# Changing a minibinder against a Nitrosospira receiver domain protein

The target was a response regulator receiver domain-containing protein from Nitrosospira sp. Nl5.

Target sequence: MDNDIPMLHILLAEDNPADVLLVREALNEAHIACNLHVMKDGEQVIQFIESLDADPAAPPLDMLLLDMHLPKRDGEEILNRLRSTEHYSQTPVIVMTASEAPRDYDDKKHITHYFRKPSSLSDYMQLGAIVREIAGNNCASSSRMGSAA

Starting binder sequence: HRDRRKRRLDRYPTQFALLKQLYERIIEKYRSSKDFDKARKKIKRQLKKIGEAFEYLRSEIAREAERERQ

In silico complex, binder last:
């Protein structure tokens, strides 16, 4: 019952294999059941999002974990494209960054959370709790089309 | 003087330390596992991935050092 977490579909846009491993471990430590789709450049990310949006049988995309500094297409292009899709315009986004979050936390791009890449493993593992909280908020408090999970 | 290369190099020691912490955590977690055969196979797979990540970081450092000698 309590360990019956819904299967999430998570896209990780990250080209550094060290960070990919750390994200996988953080999700595993938090017991998050998910399909983790890893894309290492921005063009792959955009092509994946567009192919899913065009496919009527595509699963939900529950979350994007986004490194803003990818090769080929940057994170702003990815965010703009995600928000212009028919089916994923409201998908939560966690931006993973080496720098501090902007002070004015502007959601013009609808960024759900900034996760500053930490220097300790225990802090990195906090990502799992953040993912769990955001997934719960999608069920309860989404303001766009309703309160469906 | 713009030095994106230096910024990437500055972060690599942190990434090495994080990978070492991950390695140690994985070993400890599975050493205490009651299903030793299953834990051994999972550890082997994860250690291979950690090794690949270390090699990636090492090759990036070597590439940037070679560029600097230009």
């Amino acid at each position: 019952m309590d360990n019956d977490i819904p299967m999430l579909h998570i896209l990780l846009a990250e080209d550094n294999p060290a960070d990919v491993l750390l994200v996988r471990e953080a999700l595993n430590e938090a017991h998050i059941a998910c399909n983790l789709h890893v894309m290492k450049d921005g063009e792959q990310v955009i092509q994946f999002i567009e192919s899913l949006d065009a496919d009527p049988a595509a699963p939900p995309l529950d979350m994007l974990l986004l490194d803003m500094h990818l090769p080929k297409r940057d994170g702003e292009e990815i965010l703009n494209r995600l928000r212009s899709t028919e089916h994923y315009s409201q998908t939560p986004v966690i931006v993973m960054t080496a720098s501090e979050a902007p002070r004015d936390y502007d959601d013009k791009k609808h960024i759900t959370h900034y996760f500053r890449k930490p220097s300790s493993l225990s802090d990195y593992m906090q990502l799992g709790a953040i993912v769990r909280e955001i997934a719960g908020n999608n069920c309860a408090s989404s303001s766009r089309m309703g309160s469906a999970a | 003087h713009r030095d994106r290369r230096k910024r990437r190099l500055d972060r690599y020691p942190t990434q090495f330390a994080l990978l070492k912490q991950l390695y140690e955590r994985i070993i400890e977690k599975y050493r205490s596992s009651k299903d030793f055969d299953k834990a051994r196979k999972k550890i082997k797979r994860q250690l291979k991935k950690i090794g690949e990540a270390f090699e990636y970081l090492r090759s990036e450092i070597a590439r940037e050092a070679e560029r600097e000698r230009q």

All structures and binding outcomes here were computed, and none was checked by experiment.

1. Changing the binder with Gln21→Arg and Leu57→Phe seemed to diminish predicted affinity greatly relative to the starting design. Gln21, in helix 1, had rested against target Leu121 and hydrogen-bonded to its backbone, while Leu57, in helix 2, had only grazed target Asn16. The variant could not be placed reliably on the target, so loss of the hydrogen bond was only a possible cause. The starting design remained the current lead.

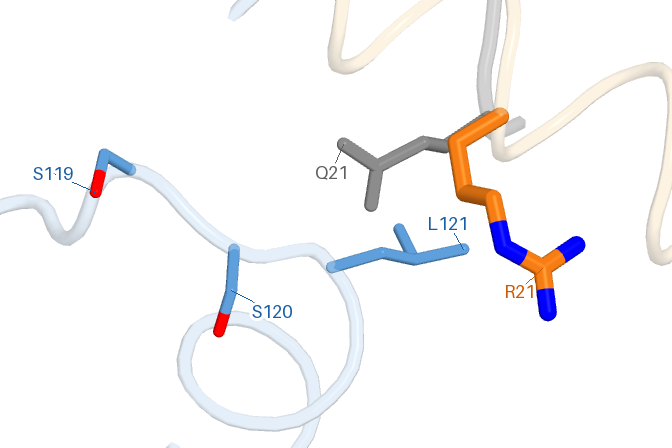
Gln21→Arg near target Ser119, Ser120 and Leu121, with the old side chain gray, the new one orange and target residues blue. Here and below, any dashes link polar atoms that lie close in one sampled model; only those that persist from model to model count as bonds in the text.

2. By the model's reckoning, the design with Asp35→Lys and Phe36→Gly was a stronger binder than the current lead. Neither of these loop positions touched the target consistently before or after, so contacts did not explain the gain. Both changes were carried forward in the new lead.

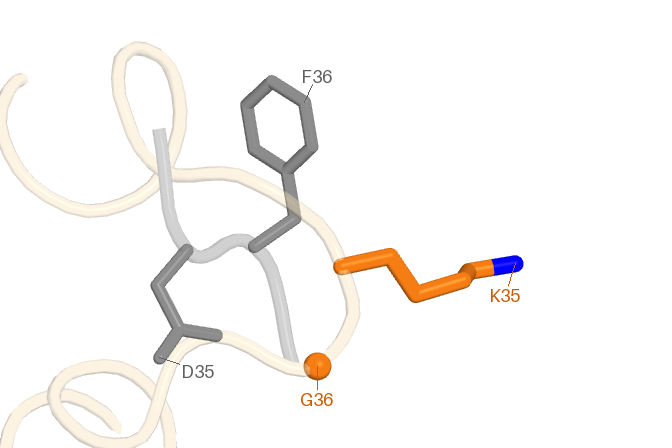
Asp35→Lys and Phe36→Gly, with the old binder overlaid on the new pose and no target residue near enough to draw.

3. Leu18→Met and Leu22→Gln left the binder's modelled hold far looser than that of the current lead. In helix 1, Leu18 had nestled against target Leu22, Ser119, Ser120 and Tyr124, and binder Leu22 against target Leu22, Glu25 and Leu121. No dependable bound arrangement emerged for the variant. A more flexible methionine and a polar glutamine may have suited this partly hydrophobic surface poorly.

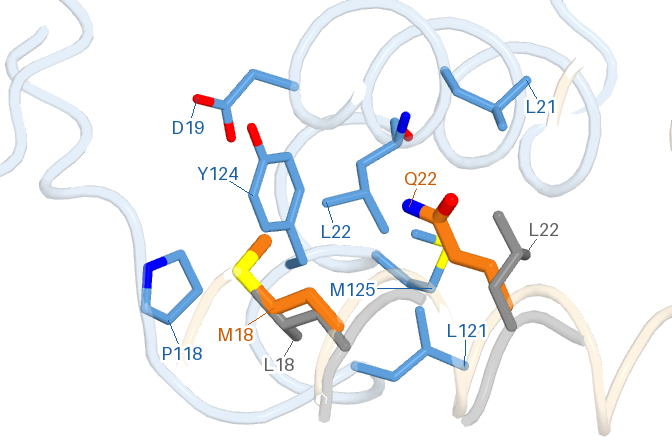
Leu18→Met and Leu22→Gln, overlaid on the earlier pose, near target Leu21, Leu22, Leu121 and Tyr124.

4. In terms of predicted binding, Arg7→Ile and Gln46→Arg put the binder about on par with the current lead. Position 7 made no lasting contact either way. In helix 2, the hydrogen bond from Gln46 to target Glu25 became a salt bridge, but binder Lys29 lost its own bridge to that glutamate. One charge pair apparently replaced another, and neither change was kept.

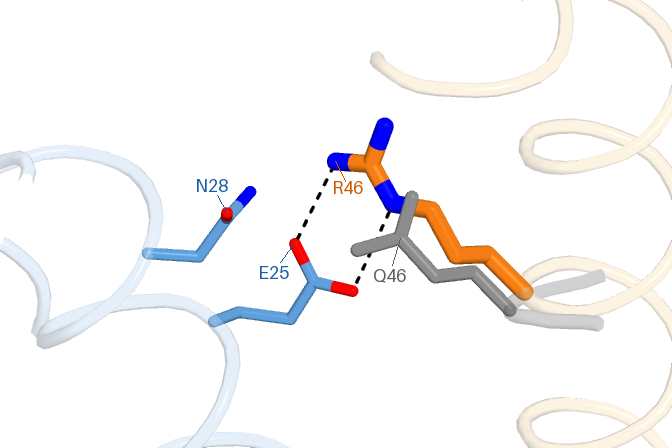
Gln46→Arg beside target Glu25 and Asn28.

5. Arg11→Lys with Leu22→Ile gave a large loss of predicted affinity. Arg11, in helix 1, had formed a salt bridge with target Asp19 and touched target Ala98, despite the like charge of target Lys117 nearby; lysine held no stable contact. Ile22 met target Leu21 and Leu22 but no longer Glu25 or Leu121. Binder Leu18 also lost target Tyr124, and binder Lys49 lost target Leu21. Preserving charge and hydrophobicity was apparently insufficient when side-chain shape changed.

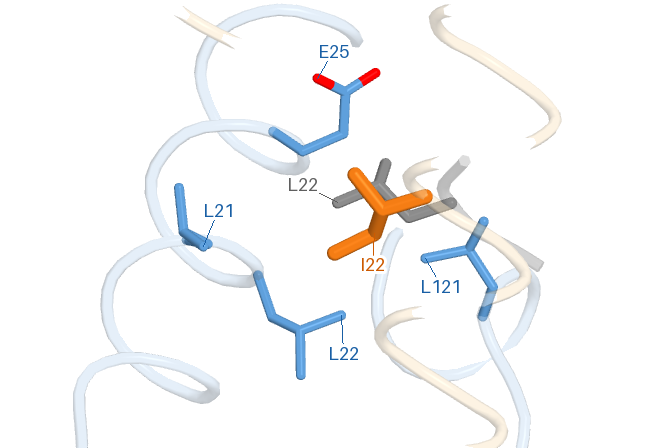
Leu22→Ile among target Leu21, Leu22, Glu25 and Leu121.

6. The computed effect of Arg7→Trp and Lys29→Leu was reduced target engagement relative to the current lead. Trp7 reached target His69 and Ala98, where arginine had made no regular contact. Farther along helix 1, however, uncharged Leu29 gave up the salt bridges to target Glu25 and Glu29. The new packing probably failed to make up for them.

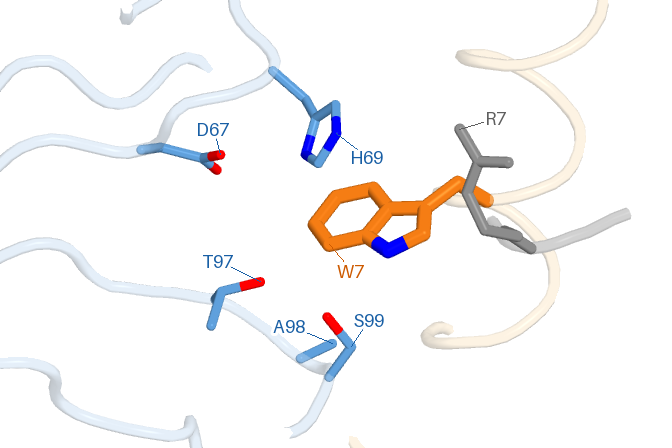
Arg7→Trp near target Asp67, His69 and Ala98.

7. Ile26→Val and Ile50→Tyr appeared to lower predicted affinity. The shorter valine lost a faint contact with target Glu25, while Tyr50, in helix 2, pressed on target Leu21, which isoleucine had only brushed. Binder Leu19 also reached that leucine, but Gln21 lost its hydrogen bond to target Leu121, and Lys29 its salt bridge to target Glu25. The bulky ring may have shifted helix 1 away from its polar partners.

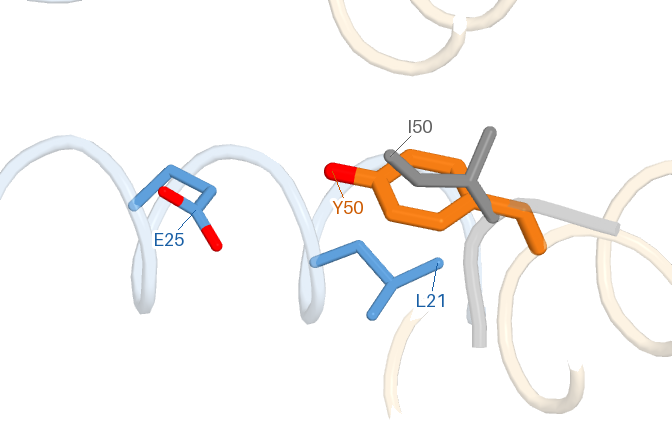
Ile50→Tyr beside target Leu21 and Glu25.

8. The model judged the design with Arg11→Gly and Leu18→Lys a weaker binder than the current lead. Glycine surrendered the contacts with target Asp19 and Ala98. Lys18 kept leucine's neighbours and added packing and a backbone hydrogen bond at target Pro118, while binder Ala53 and Tyr56 gained contact with target Ala18 and Asn16, respectively. These additions were perhaps outweighed by the missing salt bridge, a charge in hydrophobic surroundings, or glycine's tendency to loosen a helix.

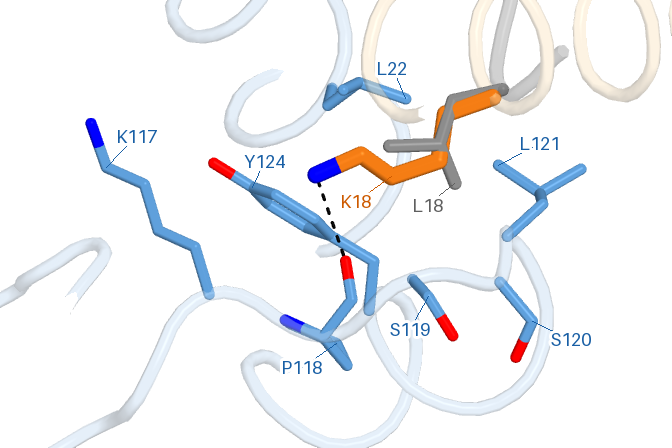
Leu18→Lys among target Leu22, Pro118, Ser119, Ser120 and Tyr124.

9. Gln21→Tyr and Arg25→Trp left the predicted grip on the target much looser than the current lead's. Tyr21 still lay against target Leu121 but lacked the backbone hydrogen bond. Arg25, a helical turn away, had touched the same leucine and formed a salt bridge with target Glu29; tryptophan spread over target Glu25, Glu29, Leu121 and Met125 without pairing any charge. Broader aromatic contact seemed a poor exchange for specific polar bonds.

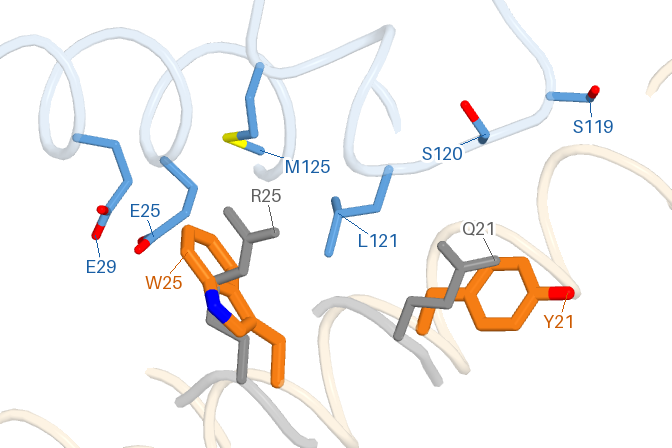
Gln21→Tyr and Arg25→Trp near target Glu25, Glu29, Leu121 and Met125.

10. For binding the target, Leu19→Pro and Ile26→Gln were predicted to make the design far inferior to the current lead. Leu19 had sat against target Ala18, which proline scarcely reached, and position 26 still only skimmed target Glu25. Binder Ala53 gained contact with target Ala18, but Gln46 lost its hydrogen bond to target Glu25. Proline lacks a backbone amide hydrogen, so it may have distorted helix 1 as well as thinning the packing.

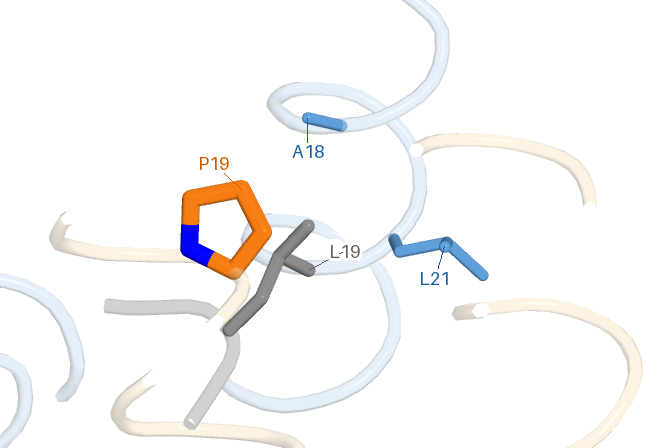
Leu19→Pro beside target Ala18 and Leu21.

11. Combining Arg11→Lys with Gln15→Phe led to a steep drop in predicted affinity. Lysine again failed to keep arginine's contacts with target Asp19 and Ala98. Gln15, in helix 1, had lightly touched target Asn16 and Asp19, whereas phenylalanine leaned on that asparagine with no side-chain group to hydrogen-bond to it. The similar result in design 5 cast suspicion on Lys11, although that change was never tried alone.

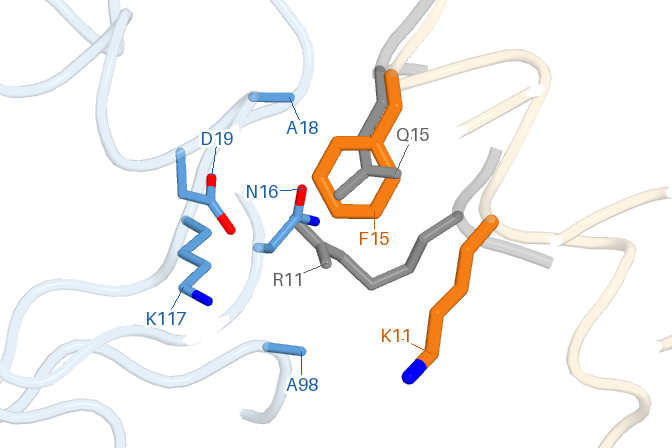
Arg11→Lys and Gln15→Phe near target Asn16, Asp19, Ala98 and Lys117.

12. With Lys29→Ile and Ile50→Phe, modelled target engagement was reduced relative to the current lead. Ile29 forfeited the salt bridges to target Glu25 and Glu29. Phe50 and binder Leu19 settled against target Leu21, and Tyr56 and Leu57 gained target Asn16 and Ala18, respectively. Meanwhile, binder Gln21 and Arg25 came away from target Leu121. As in design 7, a ring at position 50 may have added packing at the expense of helix 1's fit.

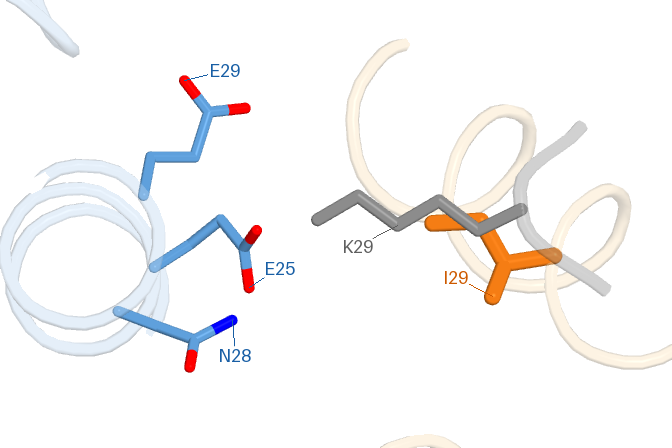
Lys29→Ile near target Glu25, Asn28 and Glu29.

13. Arg11→Trp and Leu19→Lys seemed to diminish computed affinity sharply. The changes removed the arginine that had paired with target Asp19 and put a charge where leucine had covered target Ala18. Either could have been costly, but the variant's position on the target was too uncertain to reveal new contacts.

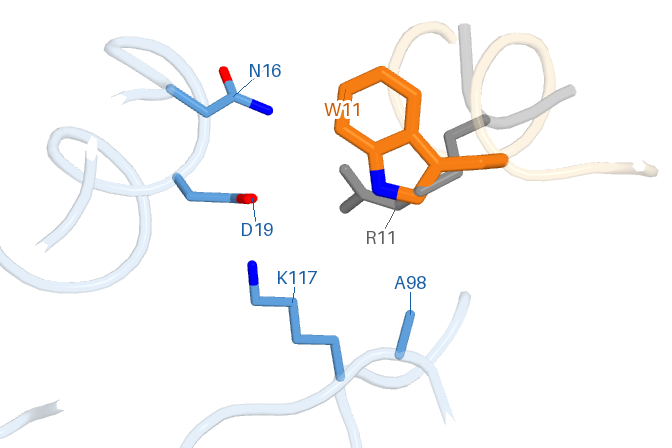
Arg11→Trp near target Asn16, Asp19, Ala98 and Lys117.

14. According to the model, the design with Leu19→His and Gln46→Pro was a much weaker binder than the current lead. His19 stayed against target Ala18, hydrogen-bonded to its backbone and also touched target Leu22. Pro46 lost the hydrogen bond to target Glu25. A proline within helix 2, or the cost of burying a polar histidine, could have overwhelmed the added contacts.

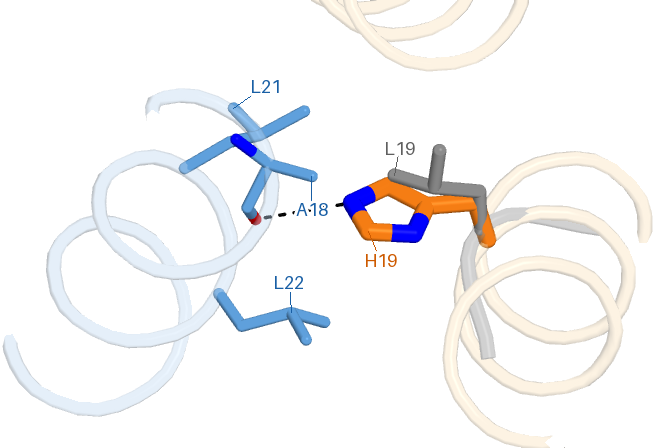
Leu19→His beside target Ala18, Leu21 and Leu22.

15. Leu19→Trp and Lys49→Leu left the expected hold far looser than in the current lead. Despite its size, tryptophan did not maintain leucine's contact with target Ala18. In helix 2, Lys49 had lain against target Leu21, probably through its long hydrocarbon stem, whereas Leu49 hardly reached it. Fit and reach appeared to matter more than hydrophobicity alone.

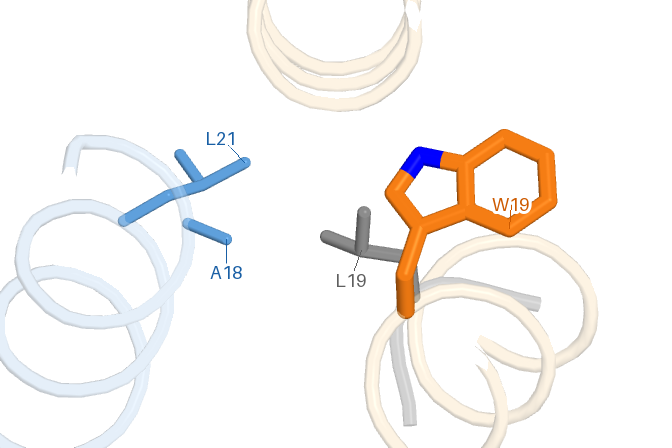
Leu19→Trp near target Ala18 and Leu21.

16. In terms of predicted binding, Gln15→Asn and Tyr56→Trp made the design superior to the current lead. Where glutamine had only skimmed target Asn16 and Asp19, the shorter asparagine hydrogen-bonded to target Asn16 and touched target Ala18. Trp56, in helix 2, kept tyrosine's contact with target Pro17 and extended to target Asn16. Binder Arg11 also gained hydrogen bonds to the backbone of target Lys117 and Pro118. A better-placed amide and a broader ring may each have helped, and both were carried forward.

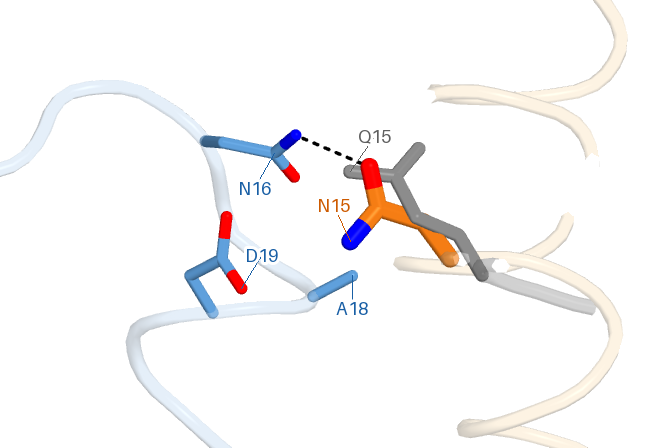
Gln15→Asn beside target Asn16, Ala18 and Asp19.

17. Leu18→Ile with Arg25→Trp produced a loss of predicted affinity against this new lead. Ile18 retained target Leu22, Ser119 and Ser120 but traded target Tyr124 for Leu121, and binder Leu22 lost contact with target Leu22. Trp25 touched target Glu29 and Leu121 but, as in design 9, could not supply arginine's salt bridge. Altered branching, lost charge or both were plausible causes, and the changes were dropped.

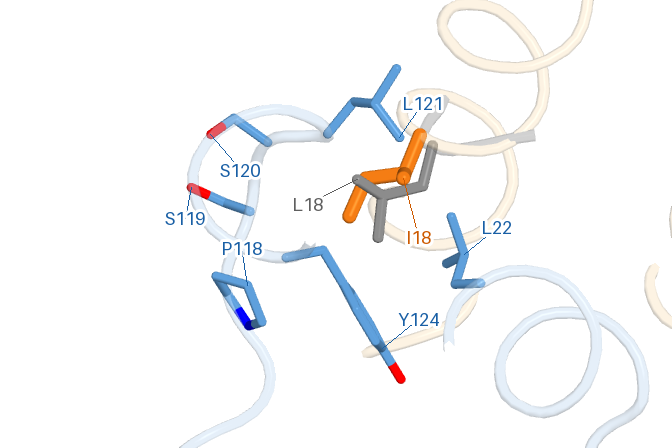
Leu18→Ile among target Leu22, Ser119, Ser120, Leu121 and Tyr124.

Design 16 was the best overall. It carried Gln15→Asn, Asp35→Lys, Phe36→Gly and Tyr56→Trp, had a confidently modelled interface, and was predicted to bind far better than the starting design.

Final binder sequence: HRDRRKRRLDRYPTNFALLKQLYERIIEKYRSSKKGDKARKKIKRQLKKIGEAFEWLRSEIAREAERERQ

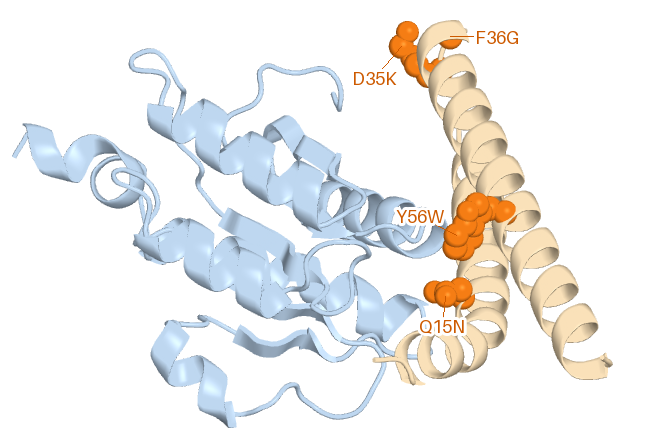
The final complex, with the target pale blue, the binder pale orange and side chains that differ from the start as orange spheres.

The predictions favored an interface carried mainly by helix 1, with leucines at its centre. Binder Leu18 met target Leu22, Ser119, Ser120 and Tyr124; binder Leu19 covered target Ala18; and binder Leu22 lay against target Leu21, Leu22 and Glu25. Helix 2 added the long Lys49 on target Leu21, the small Ala53 on target Pro17, and the broad ring of Trp56 on target Asn16 and Pro17.

Around this centre, the predictions favored well-placed polar groups: an amide at position 15 for target Asn16, another at 21 for the backbone of target Leu121, and arginine at 11 for the backbone of target Lys117 and Pro118. Positive side chains matched the target's acids, with Arg25 pairing with Glu29, Lys29 with Glu25 and Glu29, and, in the final complex, Arg8 with Asp15. The loop pair Lys35 and Gly36 was favored without steadily touching the target.

Because changes came in pairs, the preference at any single position remained an inference. With that limit, the predictions disfavored designs that replaced the central leucines or Arg11, even with similar residues, gave up the polar bonds at binder positions 21, 25 and 29, placed an aromatic ring at 50, or put proline within either helix.